# A nanobody against a Chryseobacterium DinB family protein

Target, a DinB family protein from Chryseobacterium: MIPSINGLANILKLNEKLFINALENITHEHTNDRLSEHNNPVNWLTNHILWGRYEILNLLGKSNETNPYTDLFKNFKPYDEEIEFNQIEYIKEEWSKMVLLISEALETATEEQLAEEPKSVTPMGIPTKFGNLSFLVWHENYHLGQLAFLKKYYTEEAMKFF

Starting nanobody, numbered sequentially like the target: QVQLVETGGGSVQAGDSLTLSCAASERISSFFLMGWYRQVPGKEREPVAALNSFEFNINYADSVEGRFTISRDNAKNTMYLRMSSLKPEDTAVYYCAATNDIDFGGEFDYWGQGTQVTVSS

All structures and rankings here come from prediction, and no affinity was measured.

## The CDR loops and the target's aromatic residues

The first candidate combined S29Y+I102P. Binder S29 only grazed target T122 and P123, while I102 rested against target W138 and Y142. The pair ranked better and became the current lead. Y29 reached target V121 and G125, P102 kept both aromatic partners, and binder F32 gained W138. A larger ring and a stiffer CDR3 may each have helped.

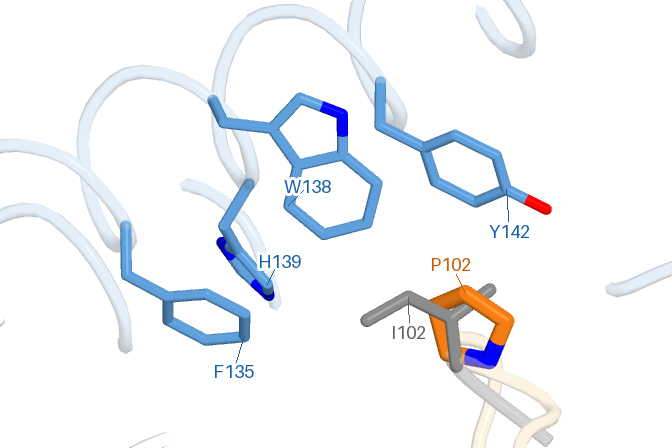
I102P near target W138 and Y142, with the old side chain gray, the new one orange and target residues blue. Here and below, any dashes link polar atoms that lie close in one sampled model; a bond that most other predictions lack is treated as absent in the text.

In E55S+N59I, the outgoing E55 lay against target W51, and N59 against target K74 and F76. The ranking was essentially unchanged, and the lead stayed. S55 retained W51 and I59 added target N75, apparently without net benefit.

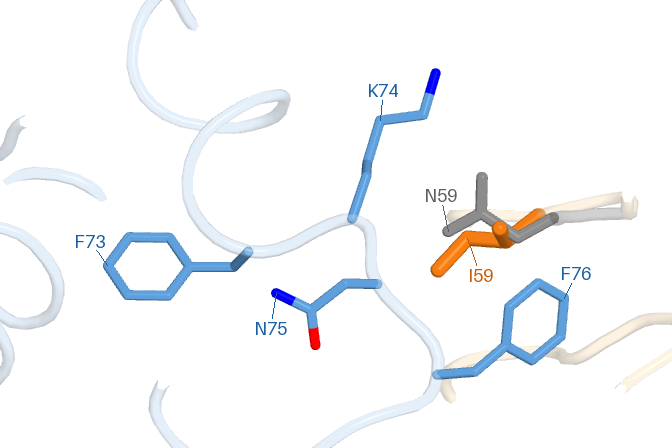
N59I beside target K74, N75 and F76.

## CDR3 and the surface around target W44

F104S+G105R replaced a phenylalanine touching target H48 and a glycine skimming target K77 and P78. This candidate ranked better and took the lead. S104 had no lasting contact, but R105 lay along target W44, P78 and Y79 and hydrogen-bonded to the P78 backbone. Its long side chain probably contributed enough to offset the nearby positive charge of target R34.

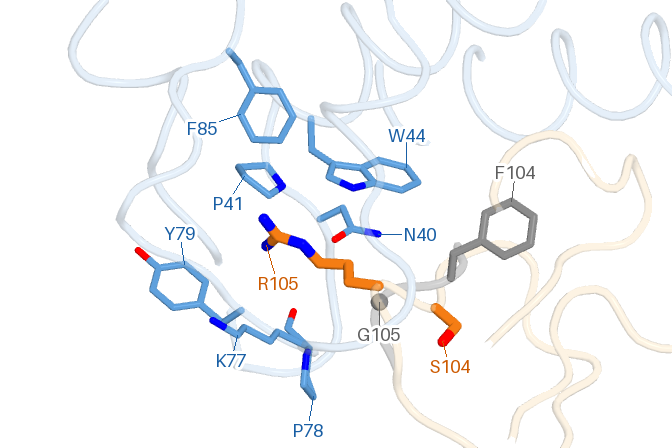
F104S+G105R near target W44, P78 and Y79.

R105G+F108L removed that arginine and changed F108, which had no consistent target partner. It ranked worse. G105 merely brushed target N75 and K77, and L108 stayed out of contact. A new backbone hydrogen bond from binder G106 to target K77 seemingly could not replace the arginine's packing.

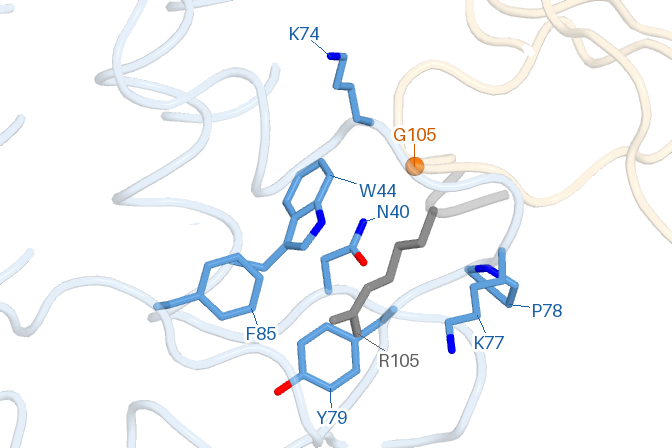
R105G near target W44, P78 and Y79.

F54L+R105G paired the same reversion with a change to F54, which nestled among target W51, T122, F135 and L136. The result ranked worse than the lead. L54 contacted target F135 and H139, G105 made only glancing contacts, and binder S53 lost its backbone hydrogen bond to target S120. The shared R105G was a plausible cause, though neither mutation was isolated.

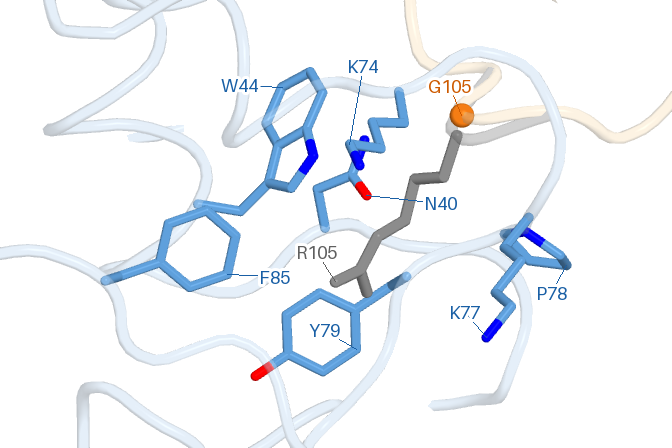
R105G near target N40, W44 and Y79.

## CDR1, CDR2 and their neighbours

F31M+P102I altered F31, at the edge of target P123, and the proline against target W138 and Y142. It ranked worse. M31 found no stable partner. I102 added target H139, but contacts between binder and target were lost at Y29–V121, F32–W138 and E107–P78. Proline may have helped position the surrounding loops.

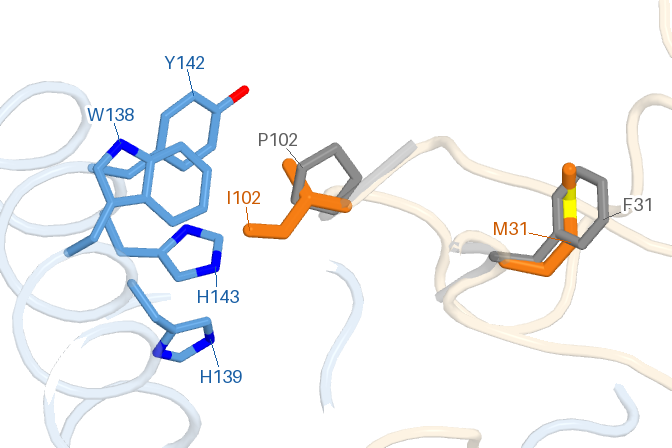
F31M+P102I, with target W138, H139 and Y142.

Before Y29K+S30L, Y29 covered target V121 and G125, and S30 scarcely reached target P123. The candidate ranked worse. Both replacements made only marginal contact, and binder R72 lost a hydrogen bond to target S120. A flexible lysine probably covered this loop less well than a flat ring.

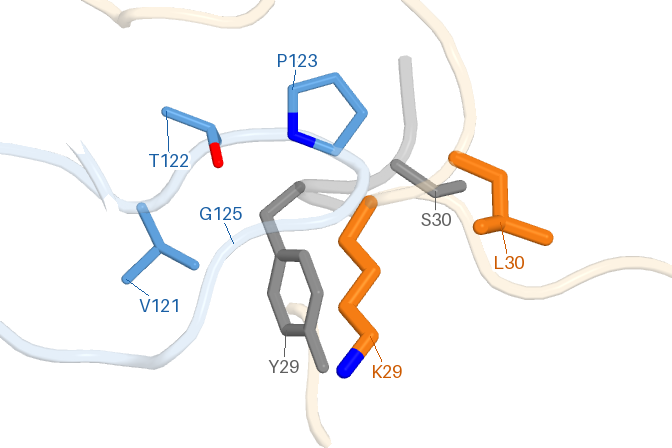
Y29K+S30L beside target V121, P123 and G125.

L33A+E55N changed L33, which touched target N75, and binder E55, which had no steady partner in this lead. Ranking better, it became the current lead. A33 made no persistent contact here. N55 met target W51 and hydrogen-bonded to target E55, while binder N59 bonded to the target K74 backbone. A neutral hydrogen-bond donor plausibly suited the target's glutamate. Charge removal alone seemed a weaker explanation, since the earlier serine pair gave no gain, and L33A may also have contributed.

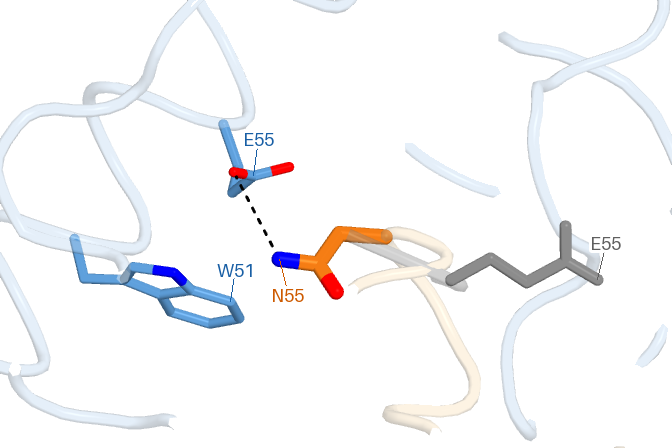
E55N near target W51 and E55, with the old binder overlaid on the new pose.

For S53T+R105H, the starting points were S53, loosely adjoining target residues 120–122, and R105, against target N40, W44 and Y79. The pair ranked worse. Yet T53 made a backbone hydrogen bond to target S120, and H105 bonded to target N40, W44 and the Y79 backbone. Binder N59 lost its bond to target K74, but the contacts did not clearly explain the decline.

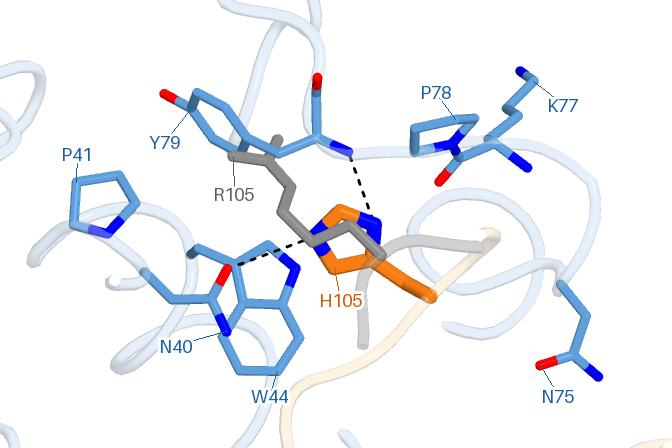
R105H among target N40, W44 and Y79.

F32N+N52W replaced F32, seated against target P123, F135 and W138, and N52, lightly touching target W51, F73 and N75. It ranked far worse. N32 only skimmed P123 and F135, W52 found no steady contact, and binder F56 lost target K119. The small polar asparagine probably left a hydrophobic patch poorly covered, and the bulky tryptophan may have fitted badly.

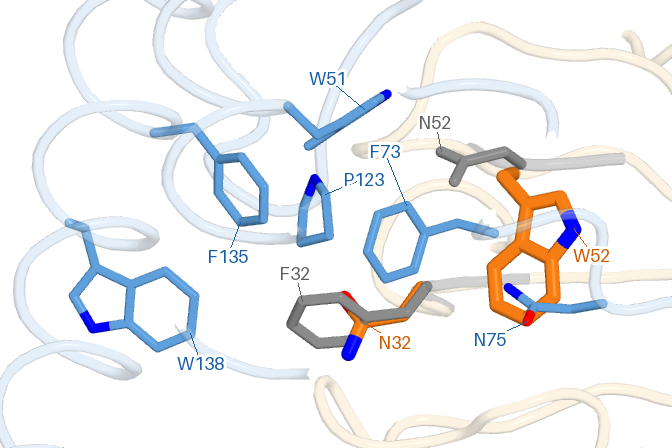
F32N+N52W near target W51, P123, F135 and W138.

## CDR3 and the flanking target loops

G106L added a side chain where the binder's backbone had hydrogen-bonded to target N75. This single mutation ranked far worse. L106 touched target F76 and binder R105 reached target H38, but the N75 bond disappeared, as did binder contacts with target E55, K119 and S120. Such distant losses suggested that the added bulk had shifted the nanobody.

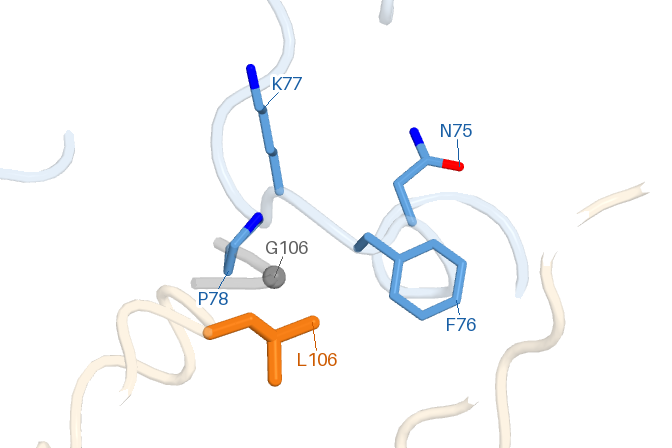
G106L beside target N75, F76 and K77.

S53K+G106R changed the same glycine, along with the serine near target S120. It too ranked far worse. R106 formed a salt bridge with target E37 and K53 brushed target H48, while contacts with target V121, E55 and K119 vanished. Both results at position 106 were consistent with a need for glycine's small size or backbone freedom.

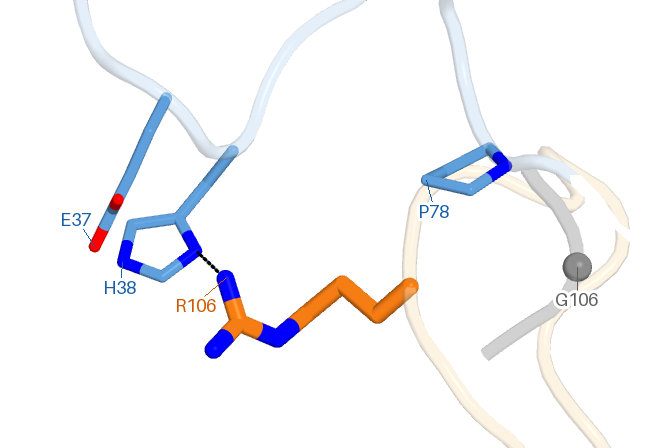
G106R near target E37 and H38, with the old binder superimposed on the new pose.

F32L+S104Q involved the ring against target P123, F135 and W138, and a serine in slight contact with target W44 and N75. The candidate ranked worse. L32 lost W138. Q104 contacted target W44 and F76 and bonded to the target F73 backbone, but binder P47 and A50 lost F76. The new contacts may have come at the expense of established ones.

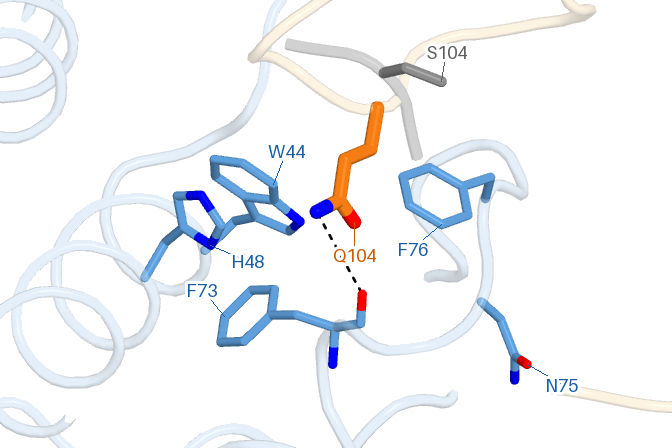
S104Q among target W44, F73 and F76.

## The patch around target F135 and Y142

F54L was then tried alone, when F54 lay against target W51 and F135. It ranked better and became the current lead. L54 kept both partners and added target T122, perhaps because its smaller, branched side chain fitted more easily. This suggested that R105G had driven the earlier F54L+R105G decline, although that lead also differed at positions 33 and 55.

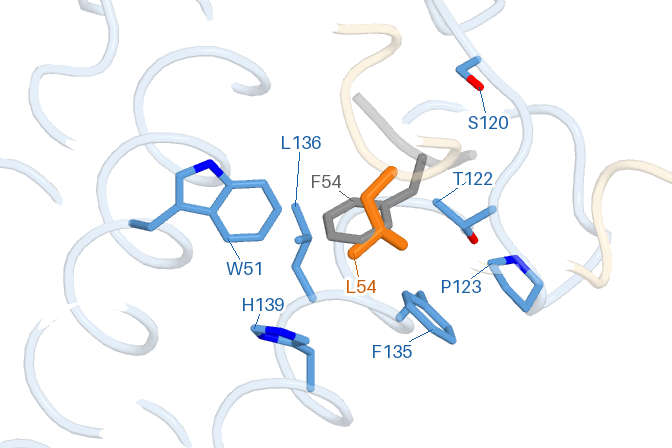
F54L among target W51, T122 and F135.

F32M+R105G replaced the phenylalanine on target P123, F135 and W138, and the arginine engaging target N40, W44 and Y79. The ranking was far worse. M32 kept the same partners, whereas G105 had only a backbone hydrogen bond to target K77. Binder S53 and N55 also lost their hydrogen bonds. Arginine loss was again a likely contributor, though methionine may have added to it.

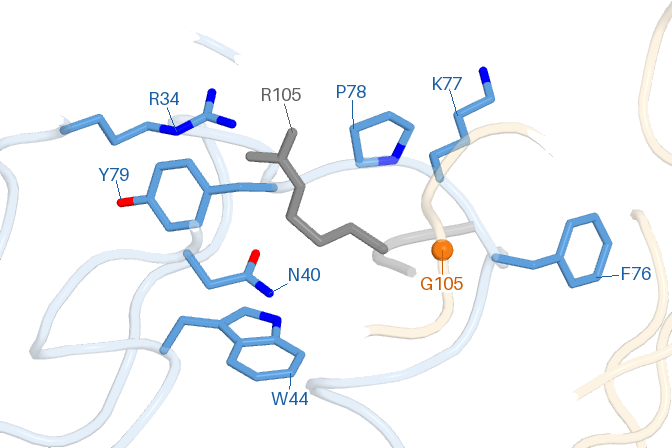
R105G near target R34, N40, W44 and Y79.

Y29S+P102I reverted the residues contacting target V121 and G125, and W138 and Y142, respectively. It ranked worse. S29 only grazed its loop, and although I102 added target H139, binder F32 lost W138. That contact had also vanished with the previous P102I, supporting a role for proline in seating F32.

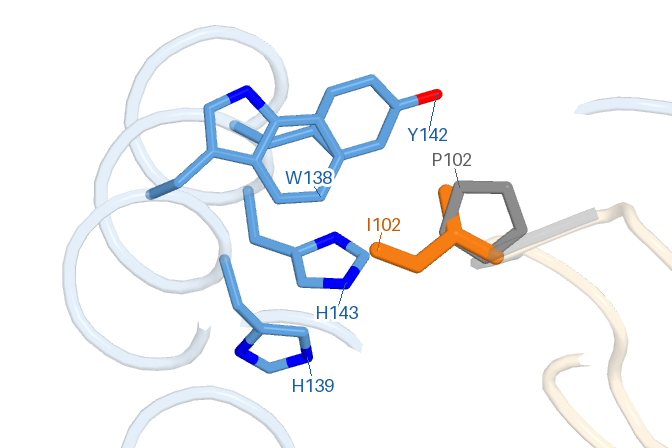
P102I beside target W138, H139 and Y142.

D103T changed an aspartate that hydrogen-bonded to target Y142 and Q146 and, through its backbone, to target N40. It ranked far worse. T103 kept the backbone bond and still lay against Y142, but both other bonds were gone. The shorter, neutral threonine apparently could not replace the carboxylate as a hydrogen-bond acceptor.

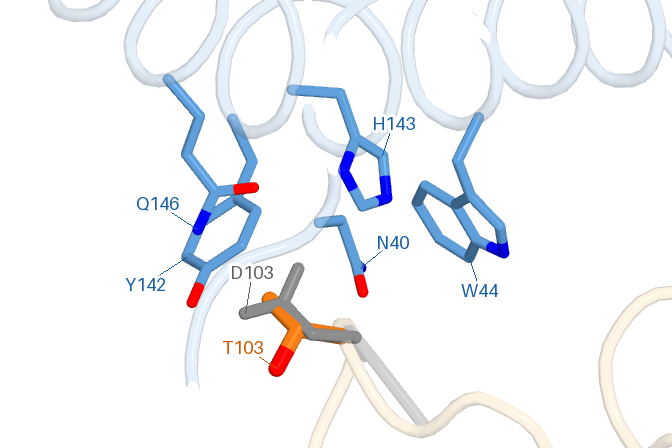
D103T near target N40, Y142 and Q146.

## What the target asks of a binder

The best design carried S29Y+L33A+F54L+E55N+I102P+F104S+G105R. It ranked far better than the start, with a confidently predicted interface.

Final sequence: QVQLVETGGGSVQAGDSLTLSCAASERIYSFFAMGWYRQVPGKEREPVAALNSLNFNINYADSVEGRFTISRDNAKNTMYLRMSSLKPEDTAVYYCAATNDPDSRGEFDYWGQGTQVTVSS

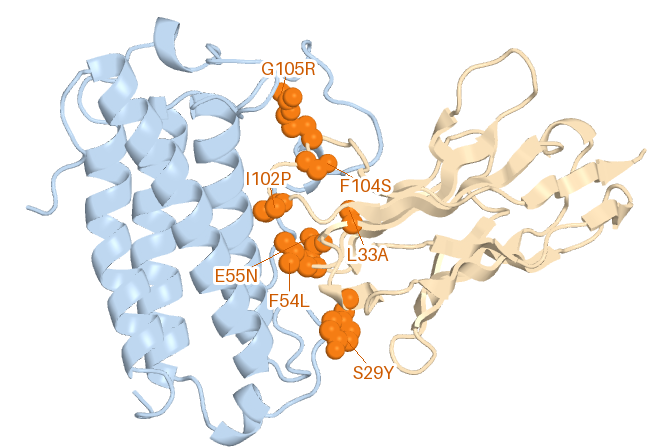
The final complex, with the target pale blue, the binder pale orange and side chains differing from the start as orange spheres.

The predictions favor hydrophobic coverage of the target's aromatic surface: binder F32 against P123, F135 and W138, L54 against W51, T122 and F135, and P102 against W138 and Y142. Binder Y29 extends that coverage to target V121 and G125, while P47, A50 and N59 surround target F76.

They also favor well-placed polar groups: binder D103 for target Y142 and Q146, a neutral donor such as N55 for target E55, and the long R105 for target N40, W44 and Y79. Small residues at 33 and 104 accompanied gains, though neither was tested alone.

The clearest changes to avoid are replacing the carboxylate at 103 with threonine and adding bulk at G106. Every candidate that replaced F32 or R105, or undid Y29 or P102, also ranked worse, always alongside another mutation. New contacts counted for little in these predictions when established ones were lost.